Engineer: The binder covers a mostly helical surface of a DUF3718 domain-containing protein from Gammaproteobacteria, where aromatic and methionine side chains lie among charged ones.

The target sequence is: MNIPKNRAARNLLLVAATCSLLMACNSSTQDEQLAWINDWDSFARYEQKMEMLNNCFKQANVRSMSEEMSAKQQRTFNSCELNSIVEIAEDEGIYLDAELLQANIIQL

The starting nanobody is: QVQLVESGGGSVQAGGSLRLSCAASGSISSFNATAWFRQAPGKGREGVAVIYRRTFYADAVKGRFTISQDNAKNTLYLQMNSLKPEDTAMYYCAAASKDIDFSDPPDEESYDYWGQGTQVTVSS

In silico complex, binder last:
Amino acid sequence: MNIPKNRAARNLLLVAATCSLLMACNSSTQDEQLAWINDWDSFARYEQKMEMLNNCFKQANVRSMSEEMSAKQQRTFNSCELNSIVEIAEDEGIYLDAELLQANIIQL
Amino acid sequence: QVQLVESGGGSVQAGGSLRLSCAASGSISSFNATAWFRQAPGKGREGVAVIYRRTFYADAVKGRFTISQDNAKNTLYLQMNSLKPEDTAMYYCAAASKDIDFSDPPDEESYDYWGQGTQVTVSS
Repeated sequence: MNIPKNRAARNLLLVAATCSLLMACNSSTQDEQLAWINDWDSFARYEQKMEMLNNCFKQANVRSMSEEMSAKQQRTFNSCELNSIVEIAEDEGIYLDAELLQANIIQL
Repeated sequence: QVQLVESGGGSVQAGGSLRLSCAASGSISSFNATAWFRQAPGKGREGVAVIYRRTFYADAVKGRFTISQDNAKNTLYLQMNSLKPEDTAMYYCAAASKDIDFSDPPDEESYDYWGQGTQVTVSS
């Protein structure tokens, strides 16, 4: 197979290779995502999850666990929680779909 | 003083289901956390499921048990499906009026209110 000798054809080959590498780095299968989500719910993660939740309570200005959140506080808390979990999973190499995460973790 | 009273325990065959209830004498929504613990014969008491803004489950019960709370009825529930002989234990509901300690999940010392327990027996 002859490699293209002109600059335009070489640039197309280089672009295709880099796109493939970037796409592979940014995806996780649904099975991998669900396995990570199930682990997130385990008692092994209790301390990490509680620290994240308390941080999100602070961001939403929730002063006590008995305080009922306003609609605005609930939106702020849910956004904080979603973003925090996505960041933790990404640090562990798992790229979560927001819809899958919301359907499986944020149920209260 | 808040009182917690469990009900719904009993004997069931493996693969069966039970629903435990825990009635609280005060507003259950005022607690920072609510939980089910269990103690098998000759073993220490262990956490089964916790509500602290979100649910948490022991690995042994995840996918089979569901904790839920009805604030209007002041009642905590544990739906137990696909029961196994190793689920045989005295089940306790508990509540925490203070924030739960982060140092040791699910630390029973963080819970200051406890029921008397209800027996669940699962035969093979």

Numbering is sequential along each chain, with no antibody scheme. How do they meet?

Analyst: Every structure and outcome here comes from computation, not from measurement. The binder's CDR2 loop makes most of the contacts, with its F56 lying against target F43, Y46, K49 and M50, and CDR3 adds packing alongside. This design is our template, the best so far, on which variants are built.

Engineer: What do R53F and P106F do together?

Analyst: Predicted affinity decreases. In the template, CDR2's R53 rests on target F57 and M65 and hydrogen-bonds to the M65 backbone, while CDR3's P106 lies against target F43. A phenylalanine side chain cannot make that bond, but the variant has no reliable pose, so its contacts are unknown.

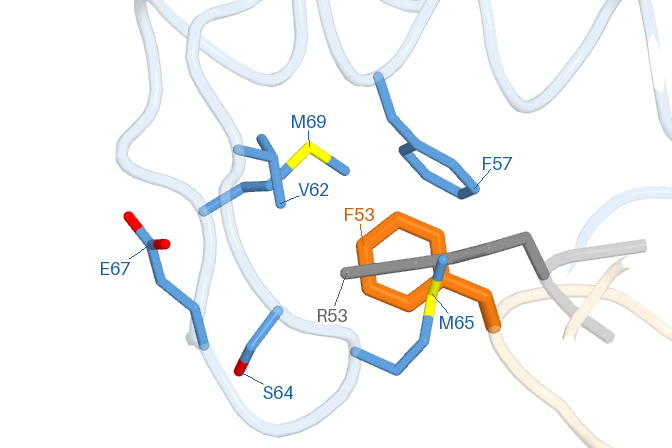
R53F beside target F57, M65 and M69, with the old side chain gray, the new one orange and target residues blue. Here and below, any dashes link polar atoms that lie close in one sampled model; the text goes by what most predictions agree on, which may be fewer bonds.

Engineer: And R53A with P105L?

Analyst: Predicted affinity is lower. Alanine lacks arginine's reach toward target F57 and M65, and leucine replaces a rigid CDR3 proline that sits against target Y46. Either mutation could be responsible.

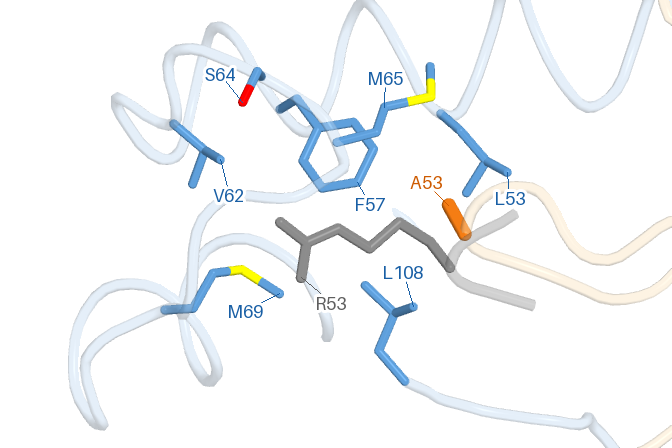
R53A near target L53, F57 and M65.

Engineer: What about Y57F with S103F?

Analyst: The modelled interface deteriorates sharply. CDR2's Y57 makes a backbone-to-backbone hydrogen bond with target F43, which phenylalanine could keep, and CDR3's S103 only grazes target E47. Those contacts don't explain the drop.

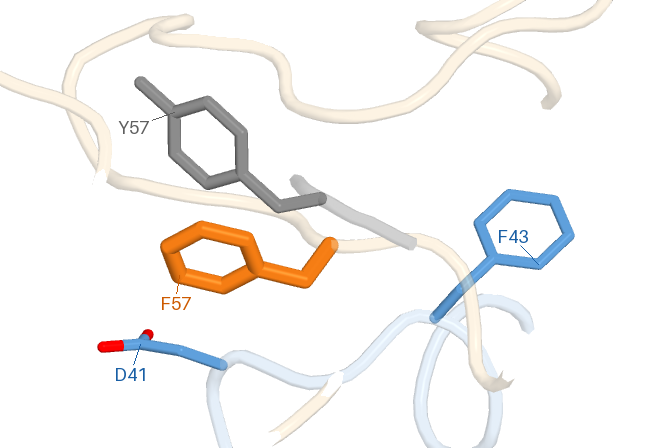
Y57F beside target D41 and F43.

Engineer: How does Y57P with A58L fare?

Analyst: Predicted affinity is far lower. Both original residues meet target F43, Y57 through its backbone and A58 by packing. Proline has no amide hydrogen and restricts the backbone, so it may disrupt that pairing, while leucine may crowd its neighbours.

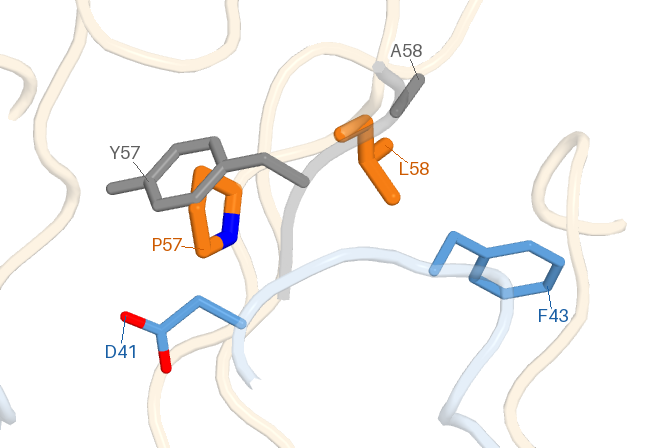
Y57P and A58L with target D41 and F43.

Engineer: Suppose we combine R53S and F102L.

Analyst: Predicted affinity decreases greatly. Serine is probably too short to cover target F57 and M65, and leucine removes the CDR3 ring that lies on target M50 and E51. The variant cannot be placed with confidence, and the two effects cannot be separated.

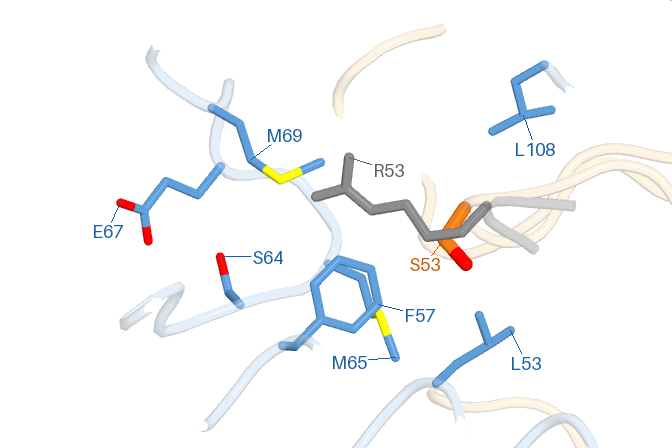
R53S near target L53, F57 and M65.

Engineer: What happens with F102D and P106F?

Analyst: The modelled interface deteriorates. Aspartate would put a negative charge near nonpolar M50 and acidic E51 of the target, plausibly a poor match. The proline against target F43 changes too, so the cause is uncertain.

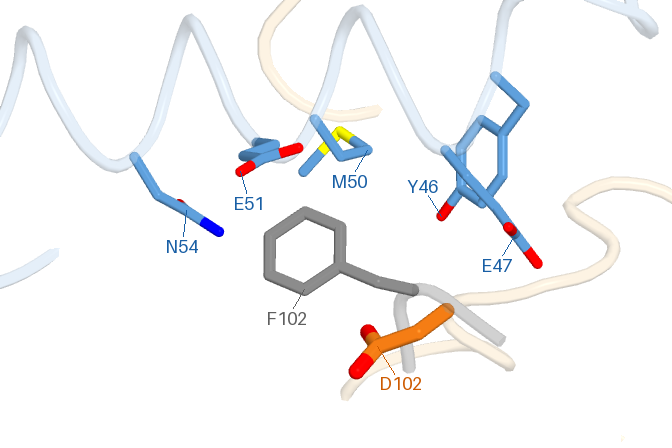
F102D among target Y46, E47, M50 and E51.

Engineer: And R53L with P105I?

Analyst: Predicted affinity is lower than the template's. Both new side chains are hydrophobic, but leucine cannot reproduce arginine's hydrogen bond to target M65, and isoleucine may reshape the loop beside target Y46.

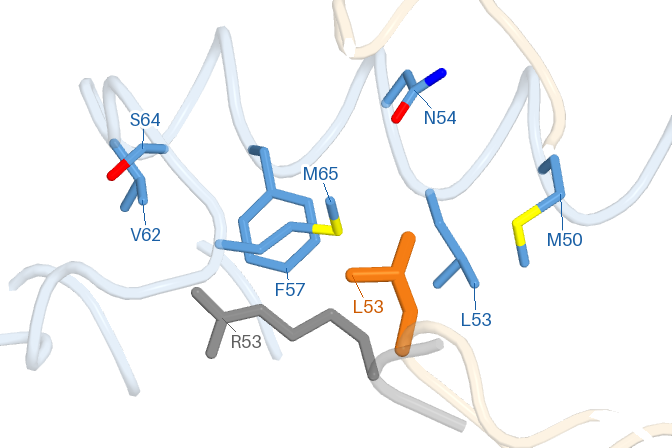
R53L beside target M50, L53, F57 and M65.

Engineer: What comes of R54W with Y57F?

Analyst: A large decrease in predicted affinity. CDR2's R54 leans on target L53 and forms a salt bridge with target E81. Bulky, uncharged tryptophan cannot keep that bridge, a plausible cost, though Y57F is also present.

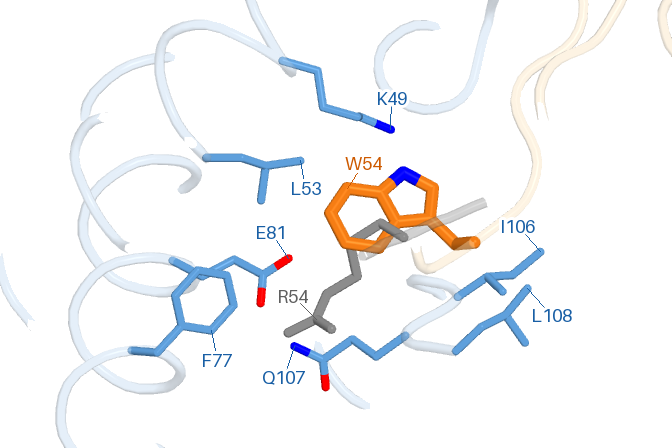
R54W with target L53, F77 and E81.

Engineer: How about D99V and F102Y, both in CDR3?

Analyst: The modelled interface deteriorates badly. D99 has no lasting contact with the target, and tyrosine merely adds a hydroxyl to the ring on target M50 and E51. The contacts offer no clear explanation, although the loop's shape might change.

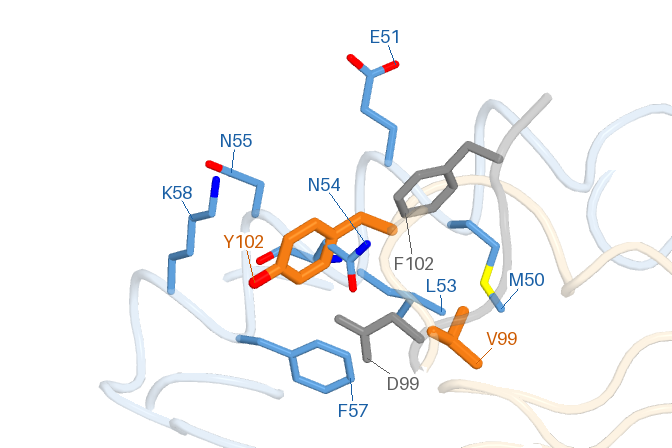
F102Y and D99V laid onto the template's pose, near target M50, E51 and N54.

Engineer: What about N32L with I51P?

Analyst: Predicted affinity is much lower. CDR1's N32 just brushes target S66, and CDR2's I51 makes no consistent contact. The effect may be indirect, with proline distorting the backbone that leads into the main contact residues.

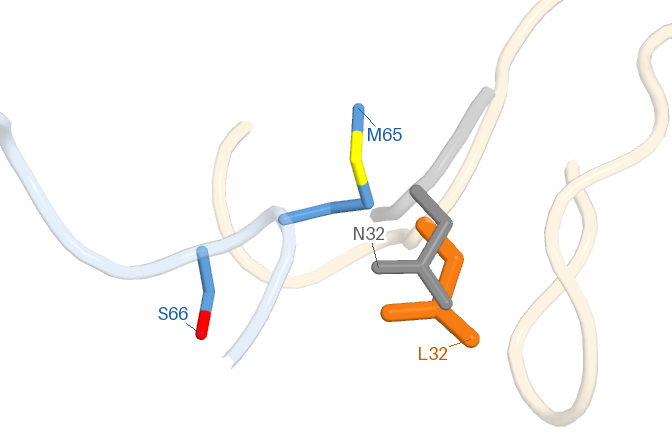
N32L laid onto the template's pose, beside target M65 and S66.

Engineer: And R54K with P106F?

Analyst: Predicted affinity decreases steeply. Lysine keeps the positive charge, but is shorter and lacks arginine's forked group for pairing with target E81. That may matter, as may replacing the proline at target F43.

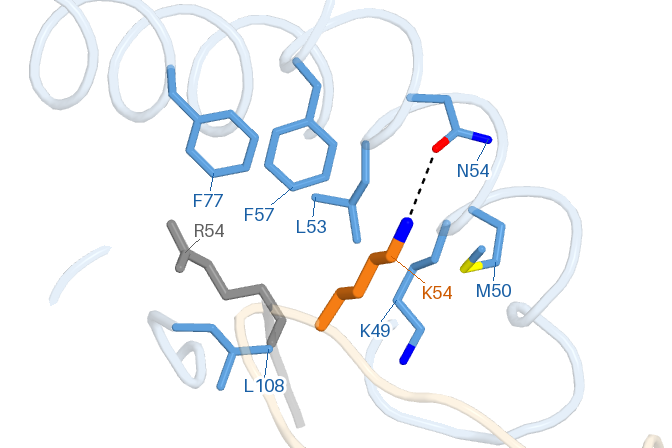
R54K near target K49, L53 and F77.

Engineer: What if R54K comes with D101S instead?

Analyst: Again, predicted affinity is far lower. CDR3's D101 has only a glancing contact with target Y46, so suspicion falls on losing R54. Every variant replacing that arginine fares far worse, though none changes it alone.

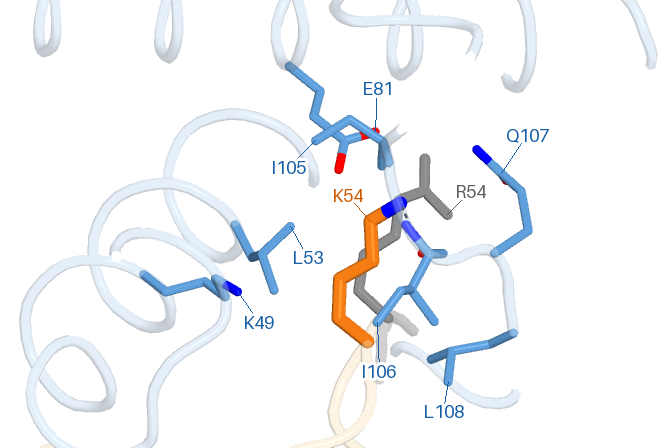
R54K with target K49, L53 and E81.

Engineer: How do D59A and P105T do?

Analyst: The modelled interface deteriorates. CDR2's D59 hardly reaches target S42, whereas P105 rests on target Y46. Leucine, isoleucine and now threonine at binder position 105 all accompany losses, suggesting that proline's shape is useful.

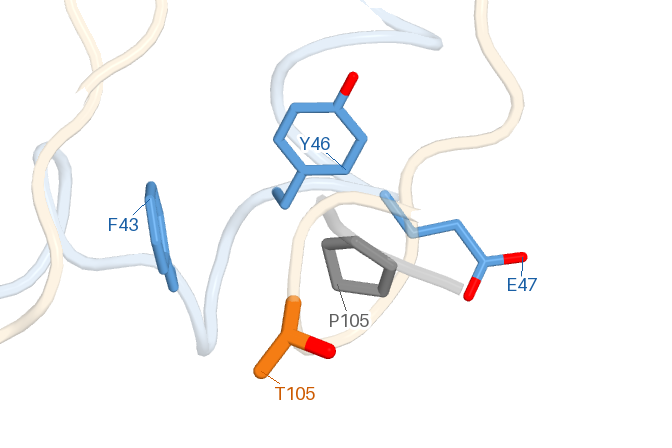
P105T laid onto the template's pose, beside target F43, Y46 and E47.

Engineer: And D101I with S103H?

Analyst: Predicted affinity is lower. The original residues only skim target Y46 and E47, respectively. With no dependable pose for the variant, such light contacts leave the result unexplained.

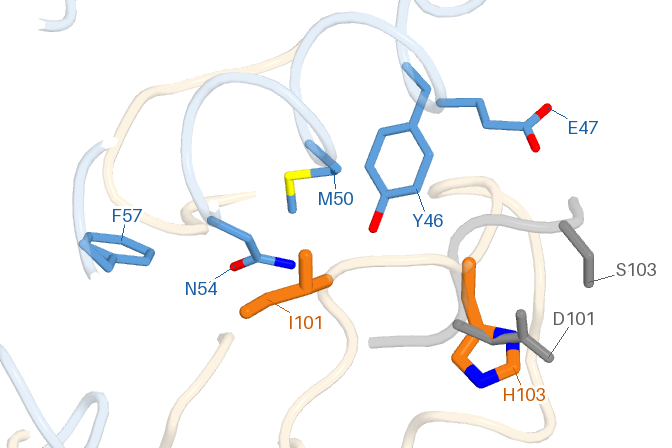
D101I and S103H laid onto the template's pose, near target Y46, E47 and M50.

Engineer: What happens with Y57F and P106R?

Analyst: Predicted affinity is far higher, and this variant becomes the template. Binder F57 keeps the backbone bond to target F43, adds another to target D41 and packs against that residue. R106 lies on target F43, as proline did. Elsewhere, binder D59 hydrogen-bonds to target S42, the F102 backbone bonds to target Y46, and P105 reaches target F43, while R53 loses its packing against target F57.

The extended backbone pairing may anchor CDR2 better. Yet Y57F also appears in two much poorer variants, so the credit belongs to the combination.

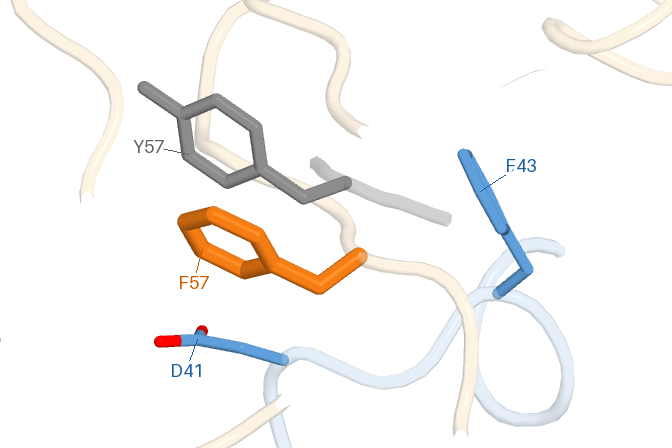
Y57F next to target D41 and F43.

Engineer: From that template, what do F56L and F57S do?

Analyst: The modelled interface deteriorates severely. Binder F56 nestles against target F43, Y46 and K49, and binder F57 against target D41. Serine could still make backbone bonds in principle, so the loss suggests that one or both rings help seat CDR2.

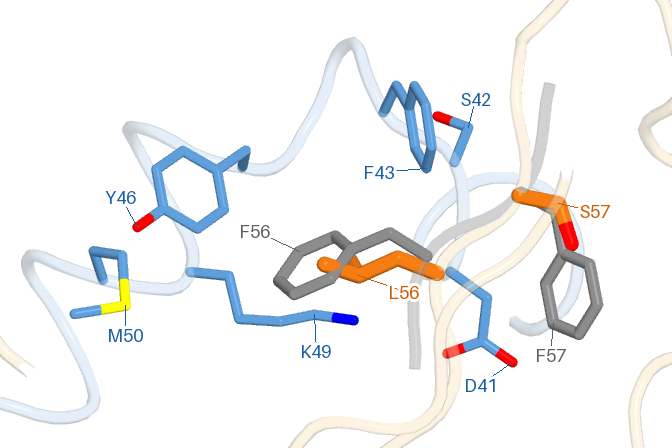
F56L and F57S with target D41, F43, Y46 and K49.

Engineer: How about T55R with D104G?

Analyst: Predicted affinity increases, and both mutations join the template. CDR2's T55 offers a backbone hydrogen bond to target K49. Arginine forms a salt bridge with target D41, bonds to the backbone of target N104 and touches target I106, so its length and charge seem well suited here.

In CDR3, glycine gives up D104's faint contact with target Y46, and the hydrogen bond to that tyrosine passes from the binder's F102 backbone to its D101. Arginine is the more visible explanation, but glycine's flexibility may contribute.

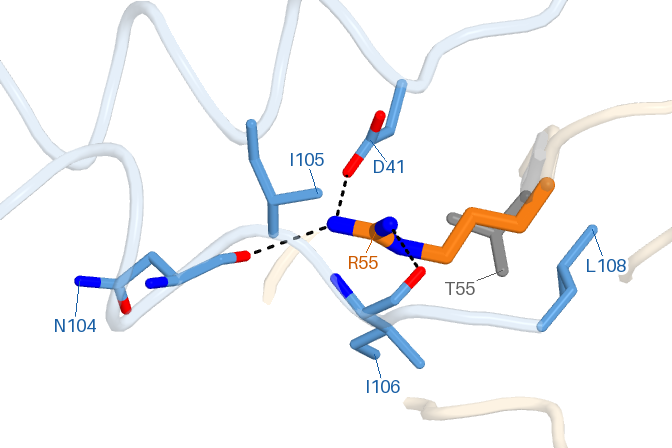
T55R among target D41, N104 and I106.

Engineer: And R53F with F102L?

Analyst: The modelled interface improves, making this the new template. Beforehand, R53 lies against target M50 and M65. Phenylalanine instead contacts target L53, F57, M65 and F77, a hydrophobic cluster that should suit an aromatic ring. F102 has no stable contact by this stage, and leucine only grazes target Y46 and E47. Binder Y52 gains packing with target M65, while R54's packing on target K49 and a D101 hydrogen bond to target Y46 disappear.

Each mutation appears earlier in a losing variant, so its value probably depends on its partner and the template.

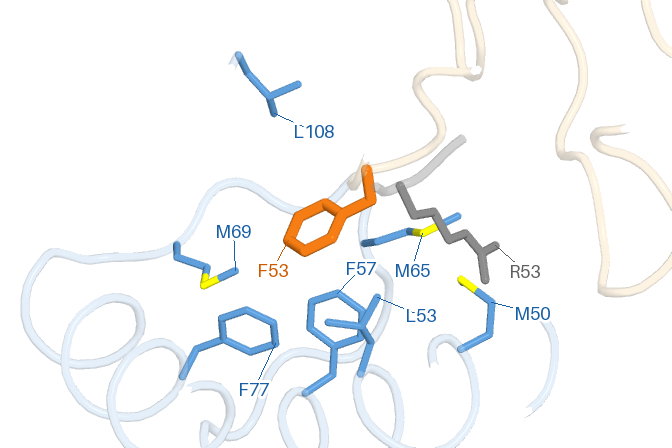
R53F among target L53, F57, M65 and F77.

Engineer: What about R55D with L102G?

Analyst: Predicted affinity decreases sharply, so the template stays. R55 pairs with target D41 and also contacts target K49, N104 and Q107. Aspartate would turn that charge attraction into repulsion, the likelier cause given how lightly L102 touches the target, though glycine could also loosen CDR3.

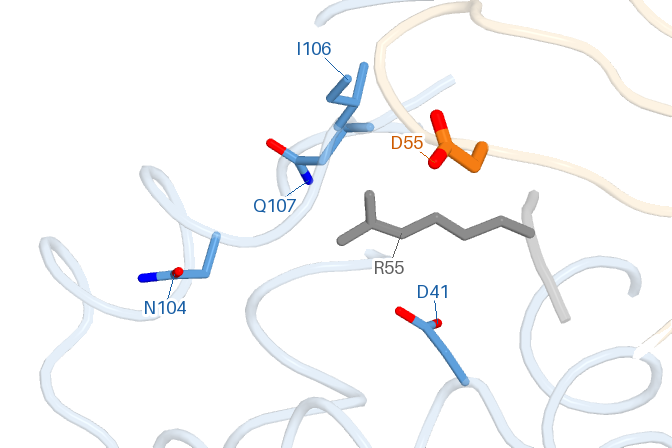
R55D near target D41, N104 and Q107.

Engineer: Which design comes out best overall?

Analyst: The one carrying R53F, T55R, Y57F, F102L, D104G and P106R. Its predicted affinity is far higher than the starting design's, and its interface is modelled with confidence.

Its sequence is: QVQLVESGGGSVQAGGSLRLSCAASGSISSFNATAWFRQAPGKGREGVAVIYFRRFFADAVKGRFTISQDNAKNTLYLQMNSLKPEDTAMYYCAAASKDIDLSGPRDEESYDYWGQGTQVTVSS

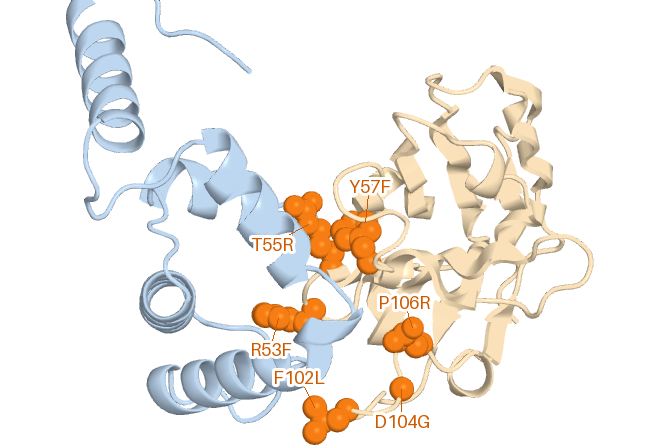
The whole final complex, with the target pale blue, the binder pale orange and side chains that differ from the start as orange spheres.

Engineer: So what does this target want from a binder?

Analyst: The predictions favor an interface carried by CDR2, though paired mutations make each position's role an inference. They favor phenylalanine at binder position 53 for the hydrophobic cluster around target M65, and arginines at 54 and 55 for target E81 and D41. Phenylalanines suit 56 and 57, the first covering target F43, Y46 and K49, the second pairing its backbone with target D41 and F43. CDR3 lends support through P105 on target Y46 and R106 on target F43, and framework K62 adds a salt bridge to target D39.

They disfavor prolines within CDR2, small side chains at binder position 53, lysine or tryptophan at 54, a negative charge at 55, removing the rings at 56 and 57 together, and replacing P105.